# Notebook: a helical minibinder against an Lcl C-terminal domain

Two neighboring arginines stand in a loop at the edge of this site, and their positive charge is its most distinctive feature. Close by lie a histidine, a tyrosine and a patch of leucine and phenylalanine. The target is an Lcl C-terminal domain-containing protein from Burkholderiales, and the binder is a 72-residue minibinder. Every structure here is modeled, and every verdict on binding is a prediction drawn from the computed interface, not a measurement.

Target sequence: MIPCLAMARAALGATAWVLPVLCWSQPCELTGWAAGRPEQATQRYQDNGDGTVSDRRASITWMRCAVGQTWAQEHCTGKATRMTRNEASAEMEAFNQSGRHFHDDWRVPSLTELAYISAHGCSPPRTDVRLFPDTPADFFWTSTARRTGGIELDYFALGFGADGLKSSAADAMHHLRLVRTGL

Starting binder sequence: MSEKEEFLNRLKLLREALGDDEAFEAFLKAVSNNDGKTHRVYAKEKDYDVMKEFADMMNRMGFKVEVILKED

Computed backbone of the complex, before any changes:
């Protein structure tokens, strides 16, 4: 990680200074995918060729696109949907009933599962966009609850924009990425 | 990221989720004992679900920790 030293230089006229006004941060990488370690990435993650990617270490399979986007030849087209926690459960159920990908056990990820694809100290979105292209740089729902006095449940949401974790009421609006157990 | 870095990042995430250094240190103490015995940590209601999830993750890695709900 290179420390960000922003040097904002405003000059009158057409100055040829092409310096970043904002600091340059490195793209996020989950696997040390940088030059010199491509074999470690392919040993852990399996691109299934159908818009899903399997994590062999965690024995789970991720949708590569956020809910609301459409998988198209290594890209996620369209706008990722923000939804309430109840709507996230409904999207999960509708997806399972659709019969796509030949599995009916897609679910909202737990906090620890979503953390598997979260990166730190890098430029948002805080995931590896080679695995999860077009990921919105905002919060994603988890299934991990936080009780608020025994009556209502809040749920944790993990940020893929700025660093952060928050406990959200069920009517907050966040993104969803589906996961399933198994390869 | 190495497995050690992933593990440390998850502990940082648990500390953030708990928001309570005492609860976090109790969890760390329970998981730090590698004597083959199950170690207990008591969780307030608000913390039970997240602490249980992290304990389950740790137990899949070979640790032996049990989270018990503490009223009040």
């Amino acid at each position: 990680m290179i420390p960000c030293l922003a040097m904002a230089r405003a000059a009158l006229g057409a100055t040829a200074w092409v310096l970043p006004v904002l600091c340059w941060s490195q793209p996020c990488e989950l696997t040390g995918w940088a030059a010199g370690r491509p074999e470690q990435a392919t040993q852990r993650y399996q691109d299934n060729g159908d818009g899903t990617v399997s994590d062999r270490r965690a024995s789970i399979t991720w949708m590569r696109c956020a809910v609301g986007q459409t998988w198209a030849q290594e890209h996620c087209t369209g706008k990722a949907t923000r939804m309430t926690r109840n709507e996230a459960s409904a999207e999960m159920e509708a997806f399972n009933q659709s019969g796509r990908h030949f599995h009916d056990d897609w679910r909202v990820p737990s906090l620890t599962e979503l953390a598997y694809i979260s990166a730190h100290g890098c430029s948002p979105p805080r995931t590896d966009v080679r695995l999860f292209p077009d990921t919105p740089a905002d919060f994603f729902w988890t299934s991990t609850a936080r009780r608020t006095g025994g009556i209502e449940l809040d749920y944790f949401a993990l940020g893929f924009g700025a660093d952060g974790l928050k406990s959200s009421a069920a009517d907050a609006m966040h993104h969803l990425r589906l996961v399933r157990t198994g390869l | 990221m190495s497995e050690k870095e992933e593990f440390l990042n998850r502990l940082k995430l648990l500390r953030e989720a708990l928001g309570d250094d005492e609860a976090f240190e109790a969890f760390l103490k329970a998981v730090s004992n590698n004597d083959g015995k199950t170690h207990r940590v008591y969780a307030k209601e608000k913390d039970y679900d997240v602490m249980k999830e992290f304990a389950d993750m740790m137990n899949r890695m070979g640790f032996k920790v049990e989270v018990i709900l503490k009223e009040d």

The arginines are target Arg146 and Arg147. The binder meets the site with helix 1 and helix 3. On helix 1, Glu3 and Glu6 pair with target Arg57 and Arg44, Asn9 touches His120, and Leu13 and Ala17 cover Leu111, Leu165 and Phe156. On helix 3, Asp49 pairs with Arg147, while Glu53 hydrogen-bonds around Ser110, Thr112 and Thr144. This design is the first parent.

## 1. Asn9Arg/Glu53Val

The round joins a helix 1 mutation, Asn9Arg, to a helix 3 mutation, Glu53Val. The pair is expected to hurt badly, and the parent stays. Arg9 loses the parent's contact with His120. Val53 gives up the hydrogen bonds to Ser110, Thr112 and Thr144, and in a different pose it meets His120, Leu158 and Gly164. A likely factor is that valine's nonpolar side chain cannot hydrogen-bond.

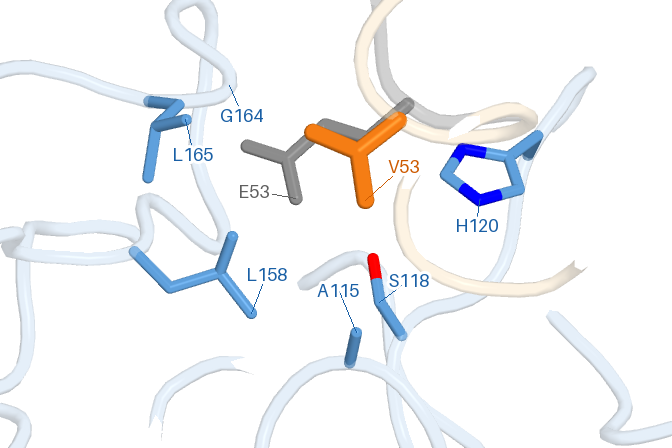
Glu53Val near target His120, Leu158 and Gly164, with the old side chain gray, the new one orange and the target's residues blue. Throughout, dashed lines are the polar contacts of just the one model drawn; the text follows the consensus of the predictions, so the two can differ.

## 2. Leu13Ile/Ala17Tyr

Both mutations fall on helix 1, where Leu13 lies against Leu111 and Leu165 and Ala17 against Phe156. Strongly disfavored by the calculation, they leave the parent in place. The model settles on no dependable placement, so there are no new contacts to read. Tyrosine is far larger than alanine, and crowding beside Phe156 is a possible cause.

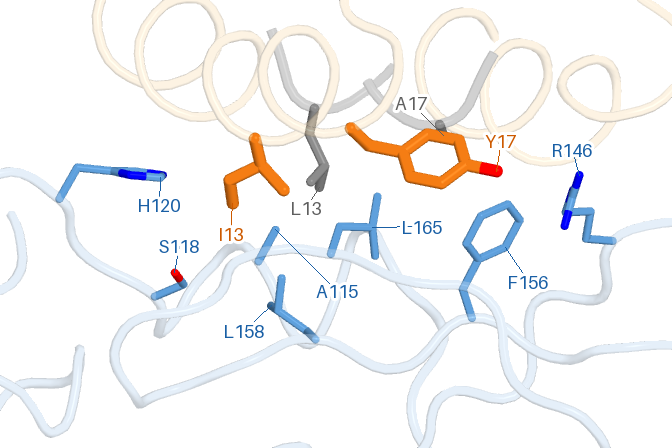
Leu13Ile and Ala17Tyr beside target Phe156, Leu158 and Leu165.

## 3. Glu3Thr/Asn9His

Here Glu3Thr and Asn9His change the first half of helix 1. The calculation sees practically no difference, and the parent is kept. Thr3 has no charge to pair with Arg57, and that salt bridge goes. His9 stays against His120 and adds a hydrogen bond to Ser118. Leu13 also moves from Leu111 and Leu165 to Ala115 and Leu158. Loss and gain may offset each other, though the pair cannot show it.

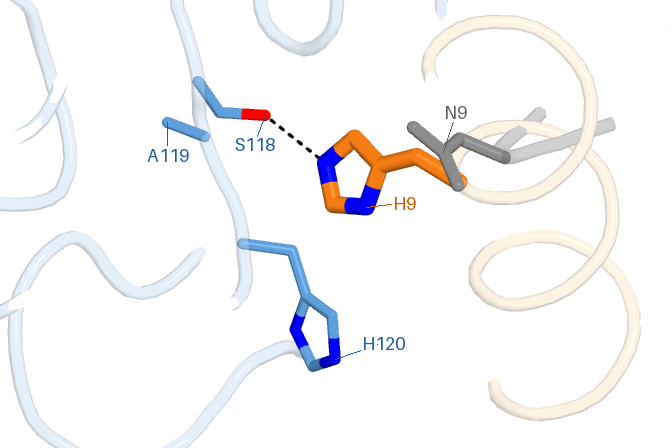
Asn9His near target Ser118, Ala119 and His120.

## 4. Glu45Asp/Ile68Val

Glu45Asp sits on helix 3 and Ile68Val on the binder's second strand. The pair is predicted to be neutral, so the parent carries on. Asp45 still rests against Arg147, as Glu45 does, and residue 68 touches no target residue before or after. Both swaps preserve character, acid for acid and nonpolar for nonpolar, which fits the flat result.

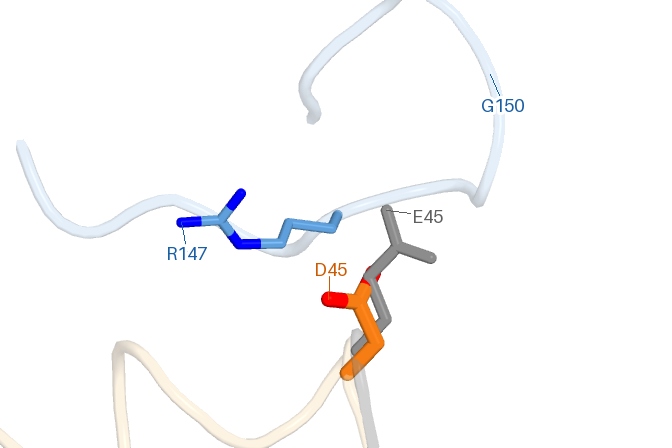
Glu45Asp beside target Arg147 and Gly150.

## 5. Arg10Lys/Glu45Met

Arg10Lys alters helix 1, and Glu45Met alters helix 3. Together they are expected to hurt badly, and the parent is unchanged. In the parent, Arg10 lies on Tyr116 and Glu45 on Arg147; the variant has no reliable pose to compare. Methionine does remove a negative charge beside Arg147, a plausible cost, but the pair does not isolate it.

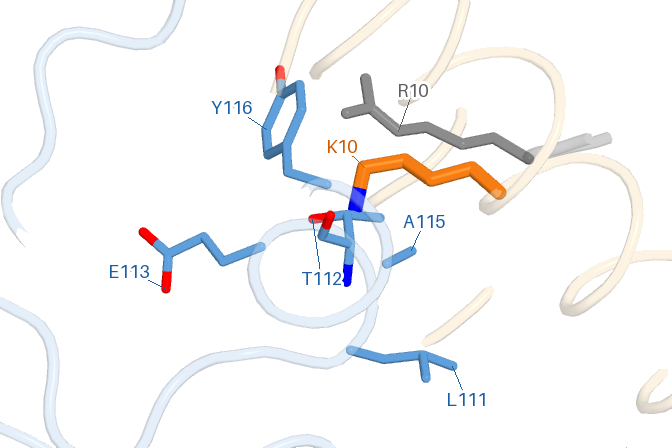
Arg10Lys near target Ala115 and Tyr116, laid onto the earlier design's pose.

## 6. Asn9Phe/Glu53Asp

Asn9Phe puts an aromatic ring on helix 1, while Glu53Asp shortens an acid on helix 3. The combination is favored by a wide margin and becomes the new parent. Phe9 reaches Ser118 as well as His120, and Met1 now touches His120 too. Asp53 keeps every hydrogen bond Glu53 makes, to Ser110, Thr112 and Thr144 and to the backbone of Leu111 and Thr112. The larger aromatic surface beside His120 probably contributes, but the two mutations are not separated.

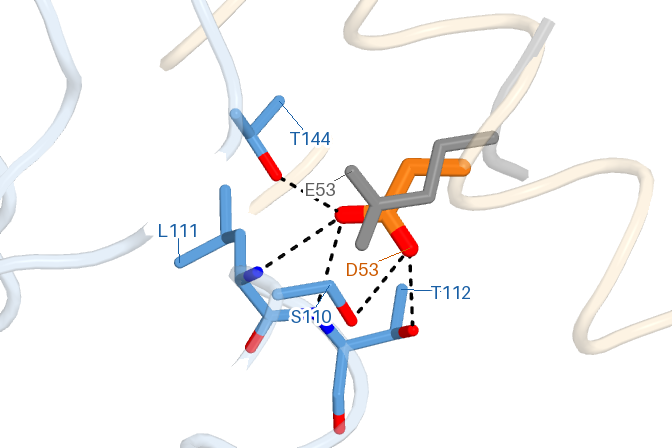
Glu53Asp among target Ser110, Leu111, Thr112 and Thr144.

## 7. Glu16Ala/Phe54Val

Glu16Ala trims helix 1 and Phe54Val trims helix 3. The calculation strongly disfavors the pair, and the parent holds. Glu16 makes only light contact with Gly164 and Leu165, and Ala16 keeps just a trace of the latter. Phe54 covers Leu111 and Thr112, whereas Val54 grazes Thr112 alone. New contacts form, including a salt bridge from Arg60 to target Glu113, without rescuing the prediction. Both new side chains are smaller and offer less surface, but which loss matters is unclear.

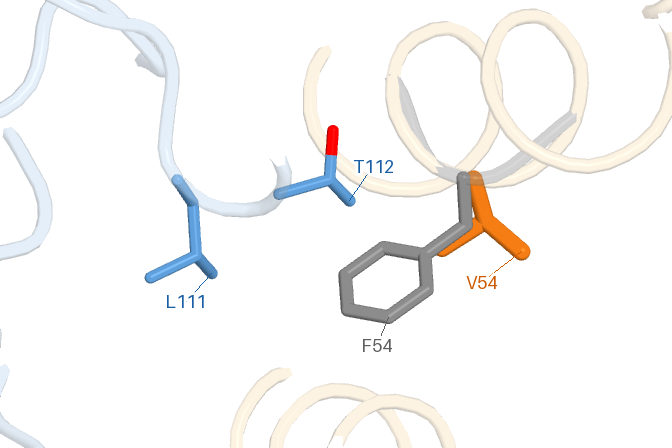
Phe54Val beside target Leu111 and Thr112.

## 8. Glu6Trp/Phe54Ile

Glu6Trp replaces a helix 1 acid, and Phe54Ile replaces a helix 3 aromatic. A large predicted loss follows, and the parent remains. Glu6 pairs with Arg44 and hydrogen-bonds to Thr31; Trp6 only brushes Glu29. Ile54 keeps Thr112 but drops Leu111. The pose shifts, and Arg10 gains hydrogen bonds to the backbone of Ala115 and Tyr116. Trp6 probably fails to replace the polar contacts of Glu6, although position 54 changes as well.

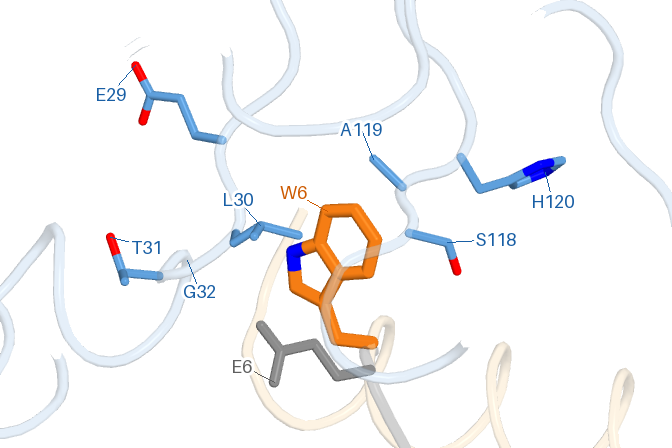
Glu6Trp near target Glu29, Leu30 and Thr31.

## 9. Ala17Ser/Leu18Ala

These neighbors sit late in helix 1. Mutating both is expected to hurt badly, so the parent is retained. Ser17 still touches Phe156, as Ala17 does, and residue 18 has no steady target contact in either design. The only other recorded change is that Met57 loses Tyr116. These contacts do not explain so large a drop.

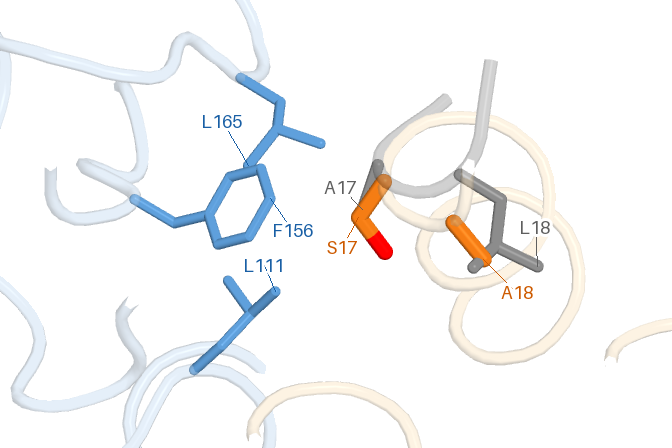
Ala17Ser and Leu18Ala near target Leu111, Phe156 and Leu165.

## 10. Asp49Gln/Met57Glu

On helix 3, Asp49Gln removes a charge and Met57Glu adds one. The result is heavily disfavored, and the parent stands. Asp49 forms a salt bridge with Arg147; neutral Gln49 cannot, and instead hydrogen-bonds to the backbone of Ser143 and Ala145. Glu57 bonds to Tyr116 but leaves Thr112. Asp53 also loses its bonds to Ser110 and to the backbone of Leu111 and Thr112. The missing charge pair is a reasonable suspect, not an isolated one.

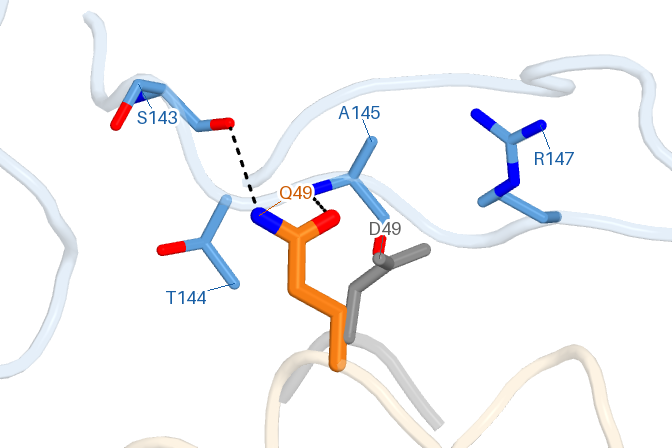
Asp49Gln near target Ser143, Thr144, Ala145 and Arg147.

## 11. Ala17Pro/Asp49Glu

Ala17Pro enters helix 1, and Asp49Glu lengthens the helix 3 acid. The calculation predicts a severe loss, leaving the parent as it was. Pro17 touches Phe156 and Leu165, and Glu49 preserves the salt bridge to Arg147 but not the contact with Ala145. The pose shifts, Glu45 leaves Arg147, and Asp53 loses its bond to the backbone of Leu111. Proline fits poorly inside a helix, which may account for part of this.

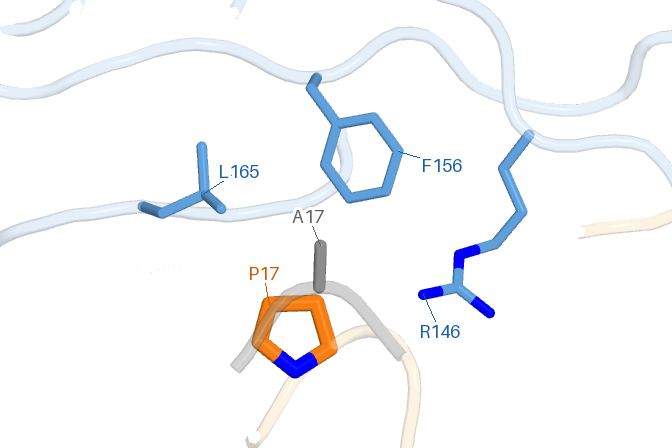
Ala17Pro near target Arg146, Phe156 and Leu165.

## 12. Arg10Tyr/Leu18Tyr

Two tyrosines go into helix 1, one at position 10 and one at 18. Such a change is expected to hurt badly, and the parent persists. Arg10 lies on Ala115 and Tyr116 with its charge near that of Arg44, while Leu18 has no steady target contact. The variant gives no trustworthy pose, so the contacts cannot say why it fares poorly.

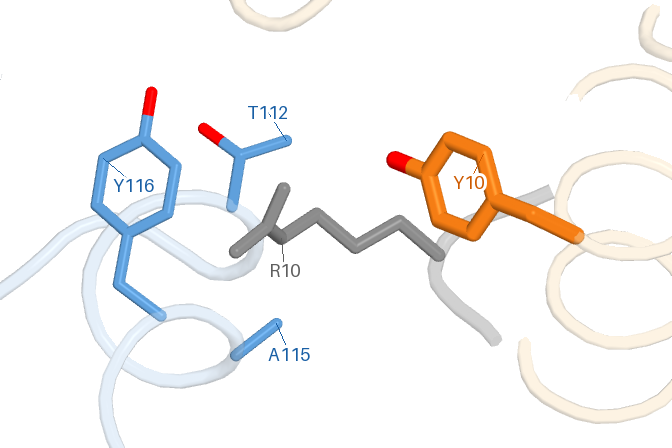
Arg10Tyr near target Thr112, Ala115 and Tyr116, laid onto the earlier design's pose.

## 13. Glu16Arg/Lys46Ala

Glu16Arg reverses a charge on helix 1, and Lys46Ala removes one on helix 3. The pair is disfavored, plainly rather than drastically, and the parent is kept. Arg16 rests more firmly on Leu165 than Glu16 does, and Leu13 gains Leu165 too. Ala46 removes a positive charge close to Arg146 and grazes both loop arginines. The added contact does not help overall, perhaps because Arg16 brings positive charge to an arginine-rich site.

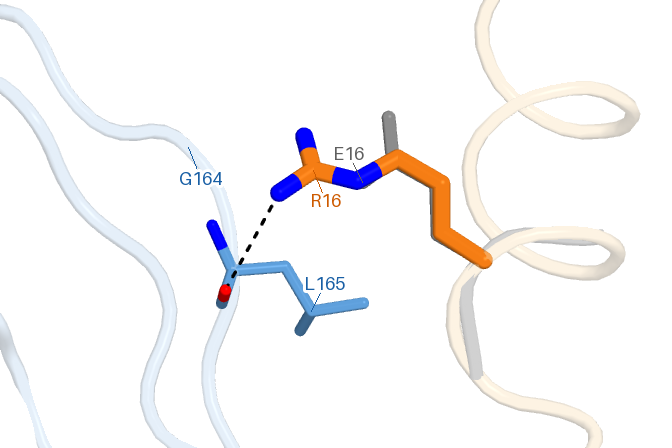
Glu16Arg beside target Gly164 and Leu165.

## 14. Phe9Ile/Phe54Gln

Each mutation removes an aromatic ring, Phe9Ile from helix 1 and Phe54Gln from helix 3. The calculation counts strongly against them, and the parent survives. Ile9 keeps His120 but loses Ser118, and Met1 leaves His120. Gln54 trades contact with Leu111 and Thr112 for a hydrogen bond to Thr112, and the pose shifts. Less aromatic surface is a likely contributor, with the share of each position unknown.

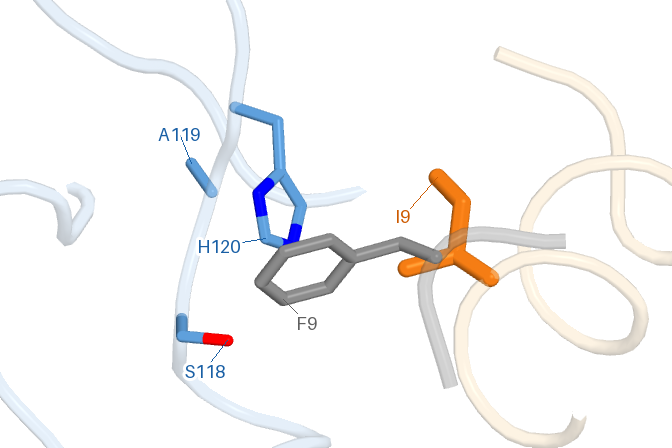
Phe9Ile near target Ser118, Ala119 and His120.

## 15. Glu6Lys/Arg10Ile

One turn apart on helix 1, Glu6Lys reverses a charge and Arg10Ile removes one. Together they are expected to help, a plain gain, and the variant becomes the new parent. Lys6 gives up Arg44 and Thr31, hydrogen-bonds to the backbone of Tyr116 and Ser118, and lies against Tyr116. Ile10 keeps Ala115 and Tyr116, while Glu3 picks up a salt bridge with Arg44. Removing the positive charge of Arg10 from beside Arg44 plausibly helps, though Lys6 arrives in the same step.

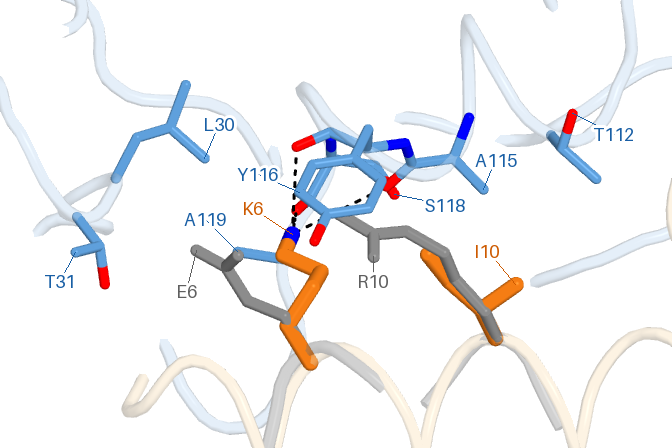
Glu6Lys and Arg10Ile near target Ala115, Tyr116 and Ser118.

## 16. His39Gln/Phe54Val

His39Gln lies on the binder's first strand, and Phe54Val returns to helix 3. The prediction barely moves, and the parent remains. Residue 39 has no steady target contact before or after. Val54 stays on Thr112 but loses Leu111. Both are nonpolar, which may be enough at position 54 in this design.

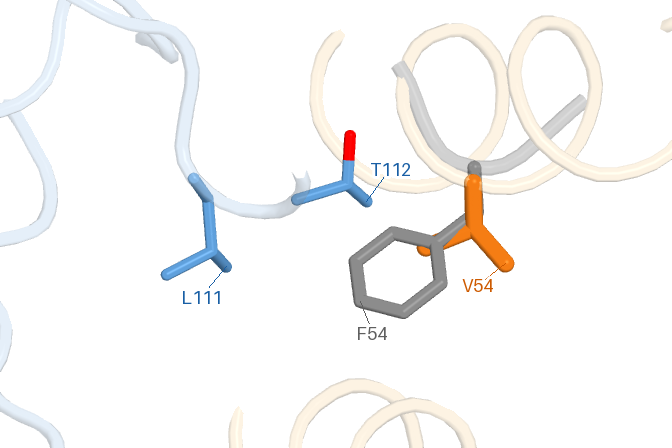
Phe54Val beside target Leu111 and Thr112.

## The design that stands

The best design is the parent from round 15. It differs from the start by Glu6Lys, Asn9Phe, Arg10Ile and Glu53Asp, and its predicted improvement over the start is large.

Final binder sequence: MSEKEKFLFILKLLREALGDDEAFEAFLKAVSNNDGKTHRVYAKEKDYDVMKDFADMMNRMGFKVEVILKED

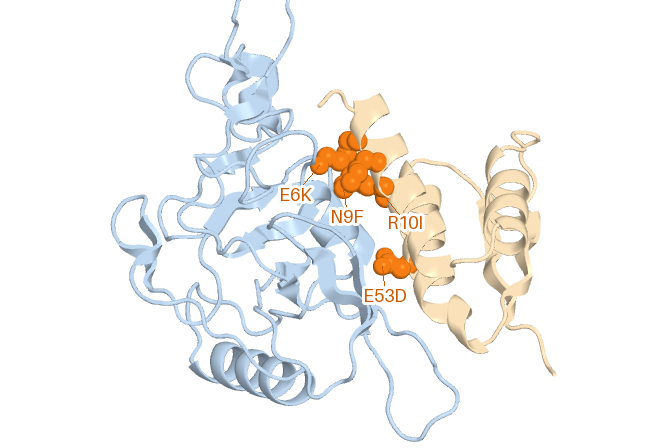
The whole final complex, with the target pale blue, the binder pale orange and the side chains that differ from the start shown as orange spheres.

## What this target wants from a binder

The predictions favor a charged rim around a nonpolar center. On helix 3, they favor an acid at position 49 to pair with Arg147 and a short acid at 53 to hydrogen-bond around Ser110, Thr112 and Thr144. Position 45 accepts either acid. Glu3 pairs with Arg44 and Arg57 in the final model, yet an early round that lost its Arg57 bridge came out even.

On helix 1, position 9 favors an aromatic side chain against His120; histidine is neutral there, and arginine and isoleucine appear only in losing pairs. Position 10 favors nonpolar isoleucine on Ala115 and Tyr116, and position 6 a lysine that can reach the backbone of Tyr116 and Ser118. These two gains arrive together, so their shares are unknown.

Keeping Leu13, Glu16 and Ala17 is the safer course, since every pair that changes them is disfavored. At 54, a nonpolar side chain suits Thr112, and valine looks tolerable in the final background. What to avoid, as far as paired mutations can show, is a nonpolar residue at 53, a neutral one at 49, and bulk or proline at 17.